The target was a Tsi6 domain-containing protein from Pseudomonas.

Target sequence: MSLLEPLDHALALVRERRQRLPGFAPYGQAEAELVYLRRAVQDPALDRTPLHQGSLGALAVKEFEETDPELARALKDAHWIAAQLARGVKVQWP

Starting nanobody, numbered sequentially along the chain: EVQLVESGGGLVQPGGSLRLSCAASGFTISDYAMSWVRQAPGKGLEWIGRILSSGFTYYNPSLKSLVTISRDNSKNTLYLQMNSLRAEDTATYYCAREGFWDPEDIYWGQGTTVTVSS

Modelled complex:
Amino acid sequence: MSLLEPLDHALALVRERRQRLPGFAPYGQAEAELVYLRRAVQDPALDRTPLHQGSLGALAVKEFEETDPELARALKDAHWIAAQLARGVKVQWP
Amino acid sequence: EVQLVESGGGLVQPGGSLRLSCAASGFTISDYAMSWVRQAPGKGLEWIGRILSSGFTYYNPSLKSLVTISRDNSKNTLYLQMNSLRAEDTATYYCAREGFWDPEDIYWGQGTTVTVSS
Repeated sequence: MSLLEPLDHALALVRERRQRLPGFAPYGQAEAELVYLRRAVQDPALDRTPLHQGSLGALAVKEFEETDPELARALKDAHWIAAQLARGVKVQWP
Repeated sequence: EVQLVESGGGLVQPGGSLRLSCAASGFTISDYAMSWVRQAPGKGLEWIGRILSSGFTYYNPSLKSLVTISRDNSKNTLYLQMNSLRAEDTATYYCAREGFWDPEDIYWGQGTTVTVSS
């Protein structure tokens, strides 16, 4: 199973939520970080400094865990992927 | 206190099937990536597979056709289904909770031993 699948799942959820409430800044922030992360999974030459500065984990825990658990879980998965890439571990299989 | 307790190991004949359980307490399993790992006698650790918070699963390619990871969130329990077992599957099997904020913050169970023998 591809690491793009959890990221595309999270993107679909964020985009759907954003359609219903387009002015809520955390959705736009999550979408931008997910787009970057999707590229980073596919391109080993991409600048990886943003992996250490992302907010997906914080958004999941602080913003969505109580109000949108489905989105929170998807963002936790994206955060886990980002953390593994930041360590240089093979995310699909160490 | 975080605890992981594996069970379901034992003696099984070649070609047999076995389901291992990992009962978690002190945290909600659907909030973390969870994994199964095994260690054959005298060998290093071998990752079997992983289930992410959203439920996506990833497997060691050499084991993918033989194993299935699942969970029952209402019982806070992780499962490993193993089929077509062979002598080389003899090992101690561990479940693990992957670190969320710090990837090195891994919690391990005590393990359950599977022996595949005629």

All structures and binding outcomes described here were computed, and none was measured.

The first variant, F100L, altered a CDR3 phenylalanine that lay against target G57, V61, K76 and H79 and made a backbone hydrogen bond to that histidine. The replacement appeared to leave predicted affinity far lower than that of the starting design, which remained the reference, the best design so far. The variant could not be placed reliably, so a poor fit of leucine in this particular design was only a guess.

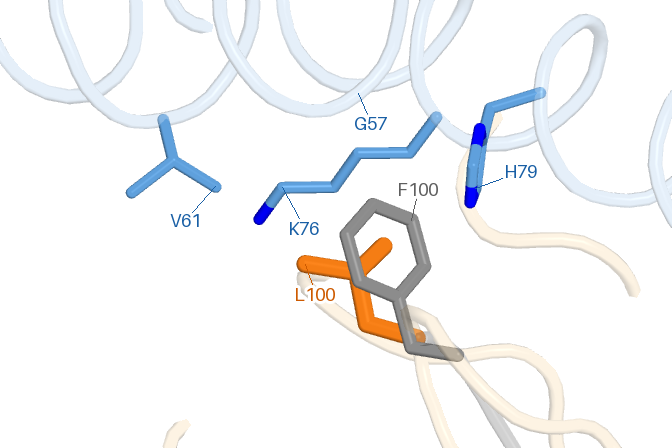
F100L beside target G57, V61, K76 and H79, with the old side chain gray, the new one orange and target residues blue. Only one of the repeated predictions is pictured each time, with dashes for its possible hydrogen bonds; some don't hold up in repeat predictions, and the text doesn't count them.

D31K reversed the charge of a CDR1 aspartate that formed a salt bridge with target K76 and sat near the like-charged target E65. The variant was expected to bind much more weakly than the reference. No dependable binding geometry emerged, but lysine may have been repelled by target K76.

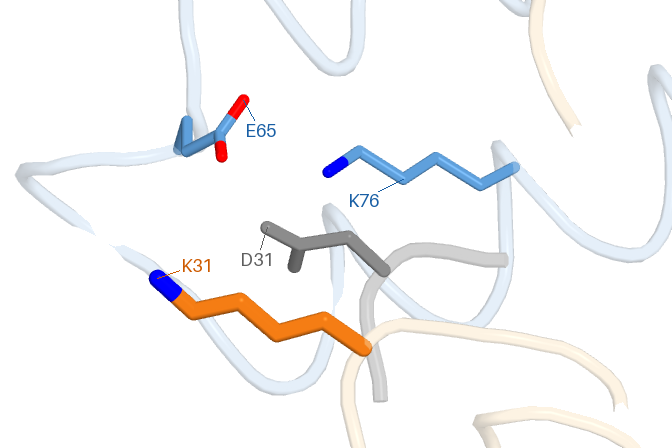
D31K with target E65 and K76.

F56V put valine in place of a CDR2 phenylalanine resting on target E5, P6 and H9. The model said that it greatly weakened the interface. The variant's contacts were uncertain, though a short, branched side chain probably could not cover this stretch of helix as the ring had.

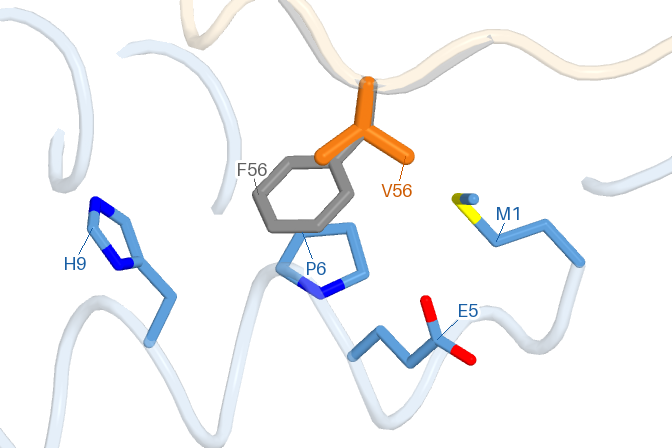
F56V overlaid on the reference pose, near target M1, E5, P6 and H9.

Y58F removed the hydroxyl from a CDR2 tyrosine that touched target M1 and L3 and hydrogen-bonded to the backbone of target S2. Our model suggested that this enhanced recognition, and the variant became the reference. F58 lay against target M1, S2, L3 and P6, while binder F100 lost contact with target V61. Freed from the hydrogen bond, the ring may have settled more snugly against this largely nonpolar patch.

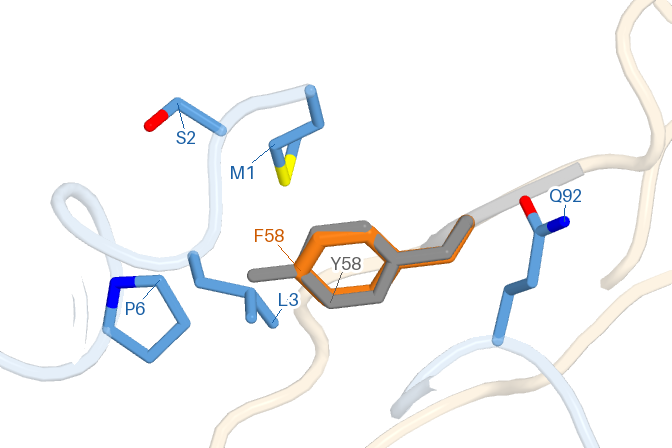
Y58F among target M1, S2, L3, P6 and Q92.

F56L exchanged the CDR2 ring, which now touched target M1 as well as E5, P6 and H9, for leucine. Predicted affinity came out far below that of the Y58F reference. No trustworthy pose was found, but the result suggested that hydrophobic character alone could not substitute for a broad, flat ring here.

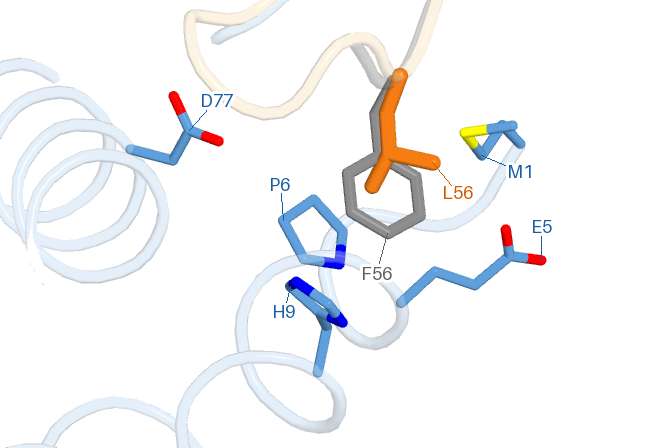
F56L superimposed on the reference pose, with target M1, E5, P6, H9 and D77.

W101R introduced arginine for a CDR3 tryptophan that leaned on target G57, V61 and H79. Much weaker binding than the reference was predicted. Arginine made no lasting target contact, and binder R50 lost a hydrogen bond to the backbone of target V91, although binder F100 regained target V61. A flexible, charged chain was presumably a poor partner for the surface the indole had covered.

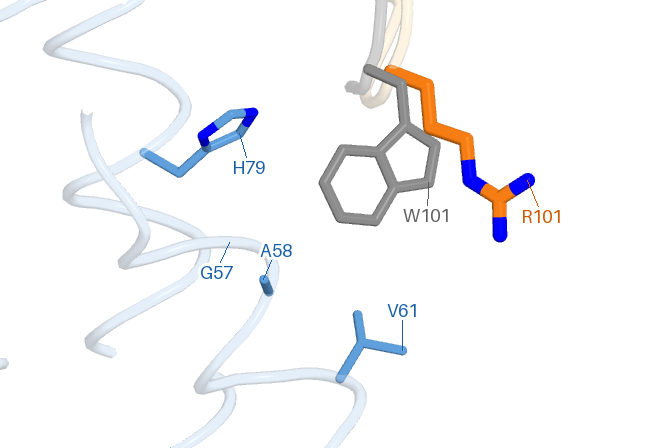
W101R near target G57, A58, V61 and H79.

F56Y+F100Y added a hydroxyl to two binder rings: F56, on target M1, E5, P6 and H9, and F100, on target G57, K76 and H79. According to the model, the pair weakened the interface severely. Y56 lost target M1 and Y100 lost target G57, while their other contacts persisted. Either hydroxyl might have been hard to accommodate, but the two effects could not be separated.

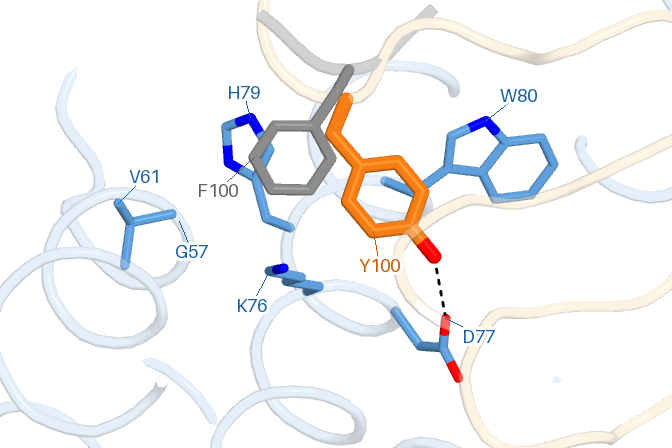
F100Y, one of the paired replacements, with target G57, V61, K76, D77, H79 and W80.

F56E placed an acid where the CDR2 phenylalanine met target M1, E5, P6 and H9. Our model suggested that this strongly hindered recognition. It offered no reliable arrangement of the complex; losing the ring and bringing a negative charge near target E5 were both plausible causes.

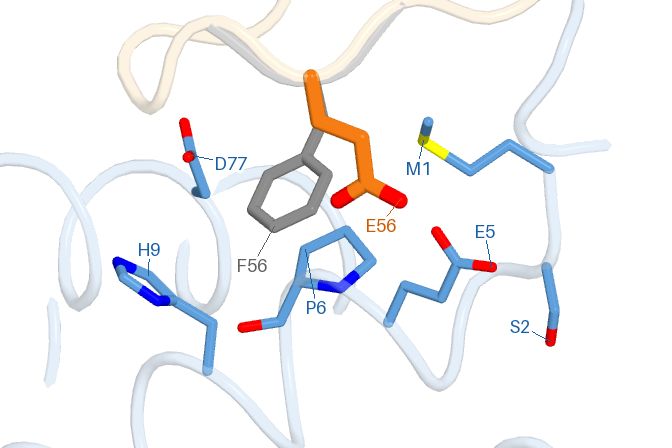
F56E laid onto the reference pose, beside target M1, S2, E5, P6, H9 and D77.

S53A trimmed a CDR2 serine that touched target R73 and made a backbone hydrogen bond to target D77. It seemed to leave computed affinity about where it was, and the reference stood. Alanine kept both interactions, suggesting that the serine hydroxyl contributed little. Elsewhere, binder W47 lost contact with target Q92, and binder R50 lost its bond to the target V91 backbone.

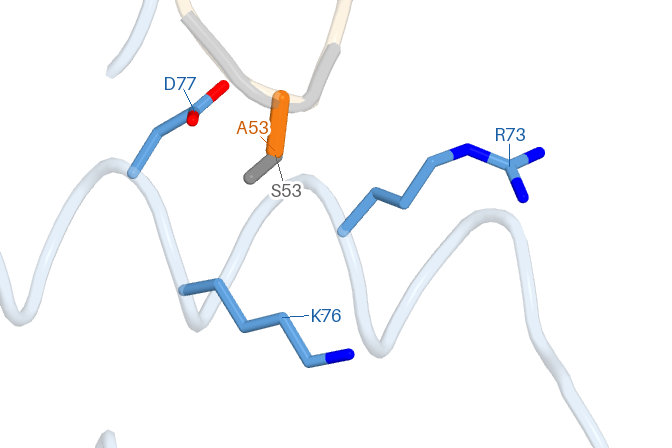
S53A with target R73, K76 and D77.

A33I enlarged a CDR1 alanine that sat against target W80. The variant was expected to bind more strongly than the reference and took its place, carrying Y58F along. I33 still met target W80, and binder F100 recovered its contact with target V61. The larger hydrophobic side chain probably filled the space beside the target's indole more completely.

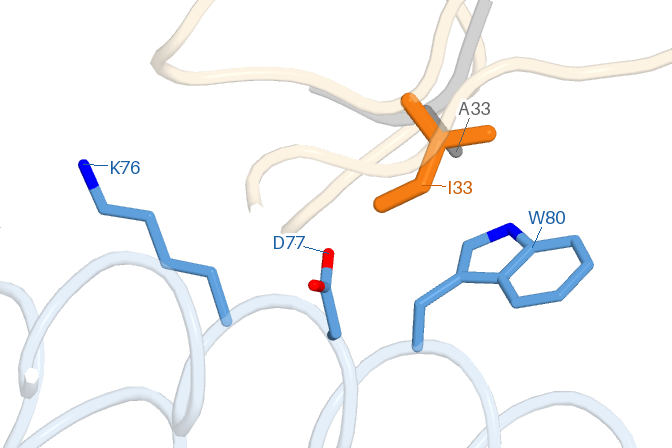
A33I next to target K76, D77 and W80.

S53I+G99D replaced both the CDR2 serine contacting target R73 and D77 and a CDR3 glycine that only grazed target W80. The model said that the pair strengthened the interface, so both replacements entered the reference. I53 kept the serine's contacts and also reached target K76, whereas D99 still only grazed target W80. Binder W101 and P103 gained packing against target H79 and A83, respectively, and binder E104 formed a salt bridge with target R87. Binder D31 lost both its salt bridge to target K76 and its unfavorable closeness to target E65, and binder F100 lost target G57. Added packing at position 53, a shift in CDR3, or both might have been responsible; neither replacement was tested alone.

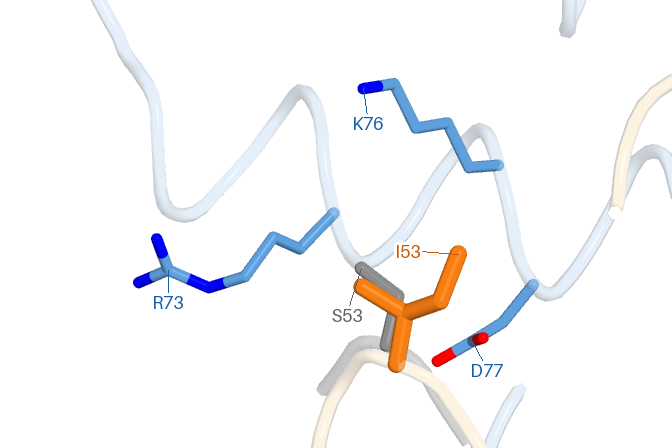
S53I, one of the paired replacements, with target R73, K76 and D77.

T57I changed a CDR2 threonine that merely brushed target M1. Our model suggested no real effect on recognition, and the replacement was not kept. Isoleucine hardly engaged target M1 either, which probably explained the indifference, although binder W101 gained a backbone hydrogen bond to target H79.

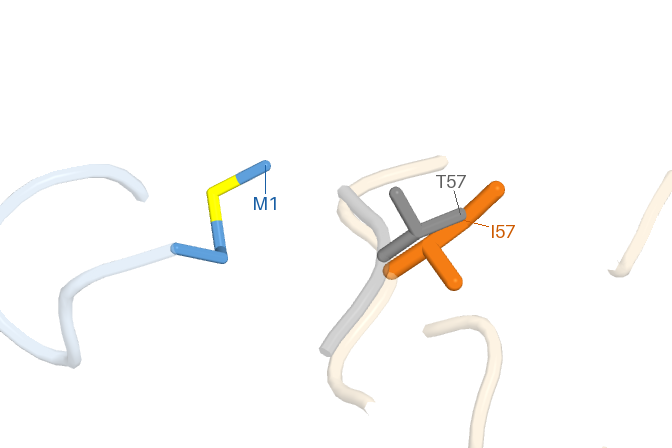
T57I beside target M1.

L52Y+W101Q altered a CDR2 leucine nestled against target P6, D77 and W80, together with the CDR3 tryptophan on target G57 and H79. The pair appeared to leave modelled affinity below that of the reference. Y52 kept the leucine's partners and added target I81, but Q101 only skimmed target V61 and H79. Binder S54 lost its hydrogen bond to the target A74 backbone, while binder F100 gained target V61. The cost could have come from the missing indole, from tyrosine nudging CDR2, or from both.

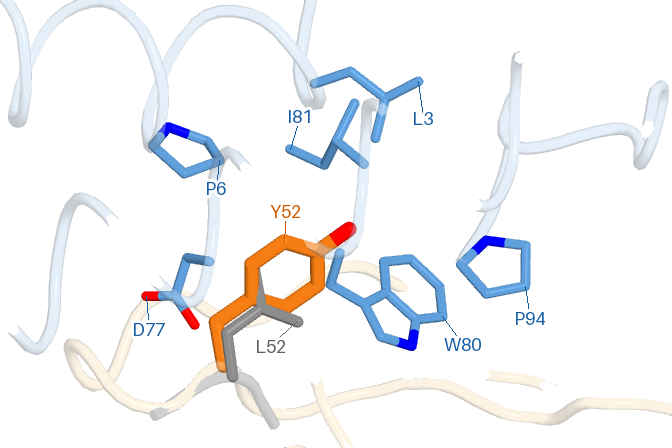
L52Y, one of the paired replacements, among target L3, P6, D77, W80, I81 and P94.

F100I substituted isoleucine for the CDR3 phenylalanine, which by then rested on target K76 and H79. Binding was predicted to be on par with the reference, which was retained. I100 touched target K76, H79 and W80 and made a backbone hydrogen bond to the histidine. Binder W101 gained target V61, and binder P103 lost target A83. A ring thus seemed dispensable here; the contrast with F100L might have reflected side-chain shape or the replacements adopted in between.

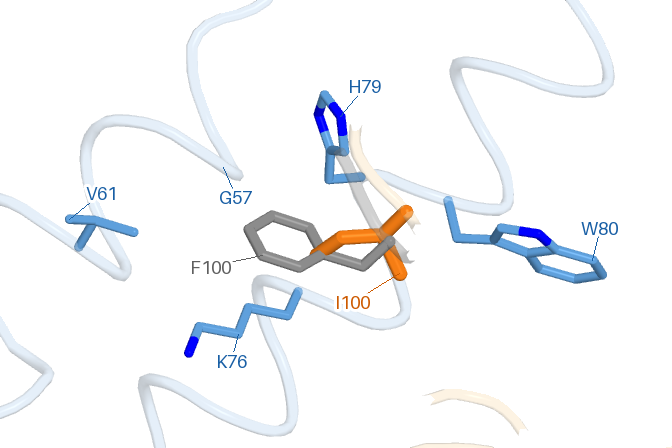
F100I with target G57, V61, K76, H79 and W80.

F100H set a smaller, more polar ring where phenylalanine met target K76 and H79. The model indicated a weaker interface than in the reference. H100 held on to target K76 but lost target H79, while binder E104 added packing against target R87. Histidine probably offered too little nonpolar surface for this site.

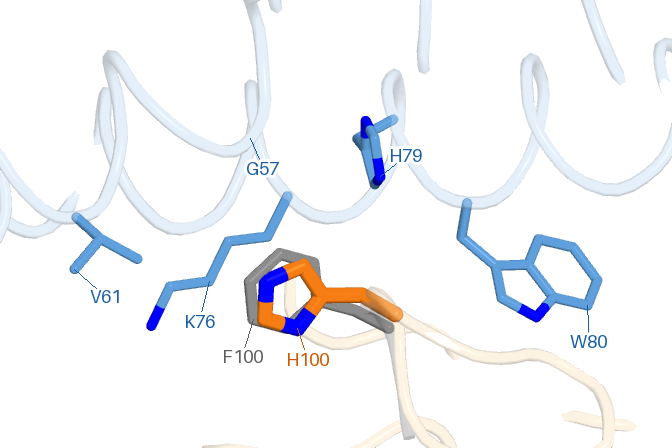
F100H near target G57, V61, K76, H79 and W80.

F100S swapped the same ring on target K76 and H79 for a small polar side chain. Our model suggested that this hindered recognition, so phenylalanine stayed. Serine made only glancing contact with target K76, H79, W80 and A83. Binder W101 picked up target V61 and a hydrogen bond to target H79, apparently too little to offset the lost hydrophobic bulk.

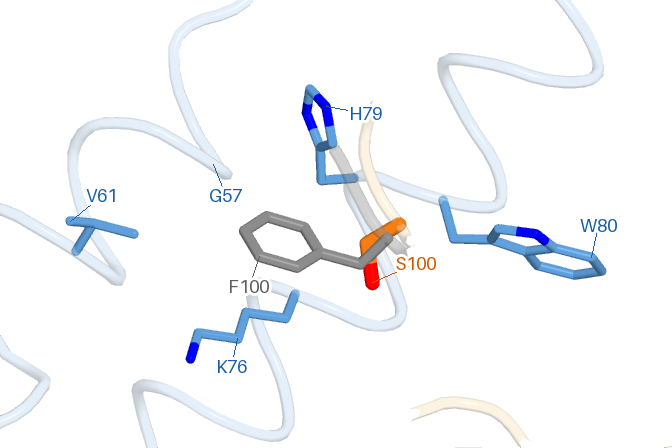
F100S beside target G57, V61, K76, H79 and W80.

The best design overall carried A33I+S53I+Y58F+G99D. It ranked far above the starting nanobody in predicted binding, and its interface was modelled with confidence.

Final sequence: EVQLVESGGGLVQPGGSLRLSCAASGFTISDYIMSWVRQAPGKGLEWIGRILISGFTFYNPSLKSLVTISRDNSKNTLYLQMNSLRAEDTATYYCAREDFWDPEDIYWGQGTTVTVSS

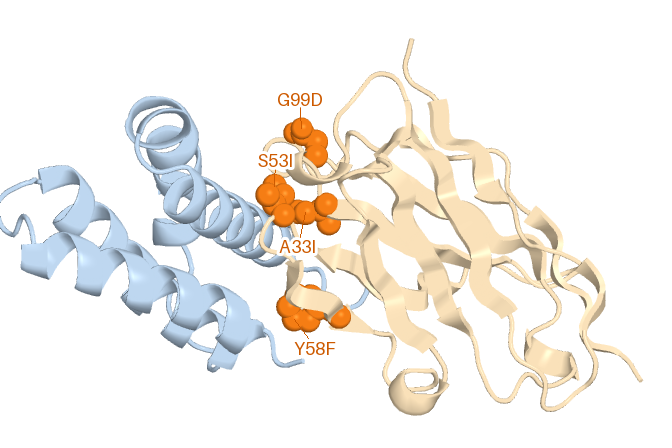
The whole final complex, with the target pale blue, the binder pale orange and the side chains of A33I, S53I, Y58F and G99D as orange spheres.

Taken together, the predictions favored a binder that covered the target's helices with nonpolar side chains, supported by a few polar links. At the target's N-terminal stretch, they preferred phenylalanine at binder positions 56 and 58. Around target W80, they favored isoleucine over alanine at binder position 33, alongside binder R50 and L52. Binder I53 and S54 supplied hydrogen bonds to target D77, although I53 was shown to be favored only together with binder D99. Near target H79, the preference was for a sizeable hydrophobic residue at binder position 100, phenylalanine or isoleucine in the final design, and for tryptophan at 101. Binder P103 and E104 met target R87, and framework W47 met target Q92 and W93, but those binder positions were never varied.

The predictions argued against lysine at binder position 31; valine, leucine or glutamate at 56; histidine or serine at 100, as well as leucine in the starting design; and arginine at 101. They also disfavored F56Y+F100Y and L52Y+W101Q as pairs, and showed no reward for added hydrophobicity at the peripheral position 57.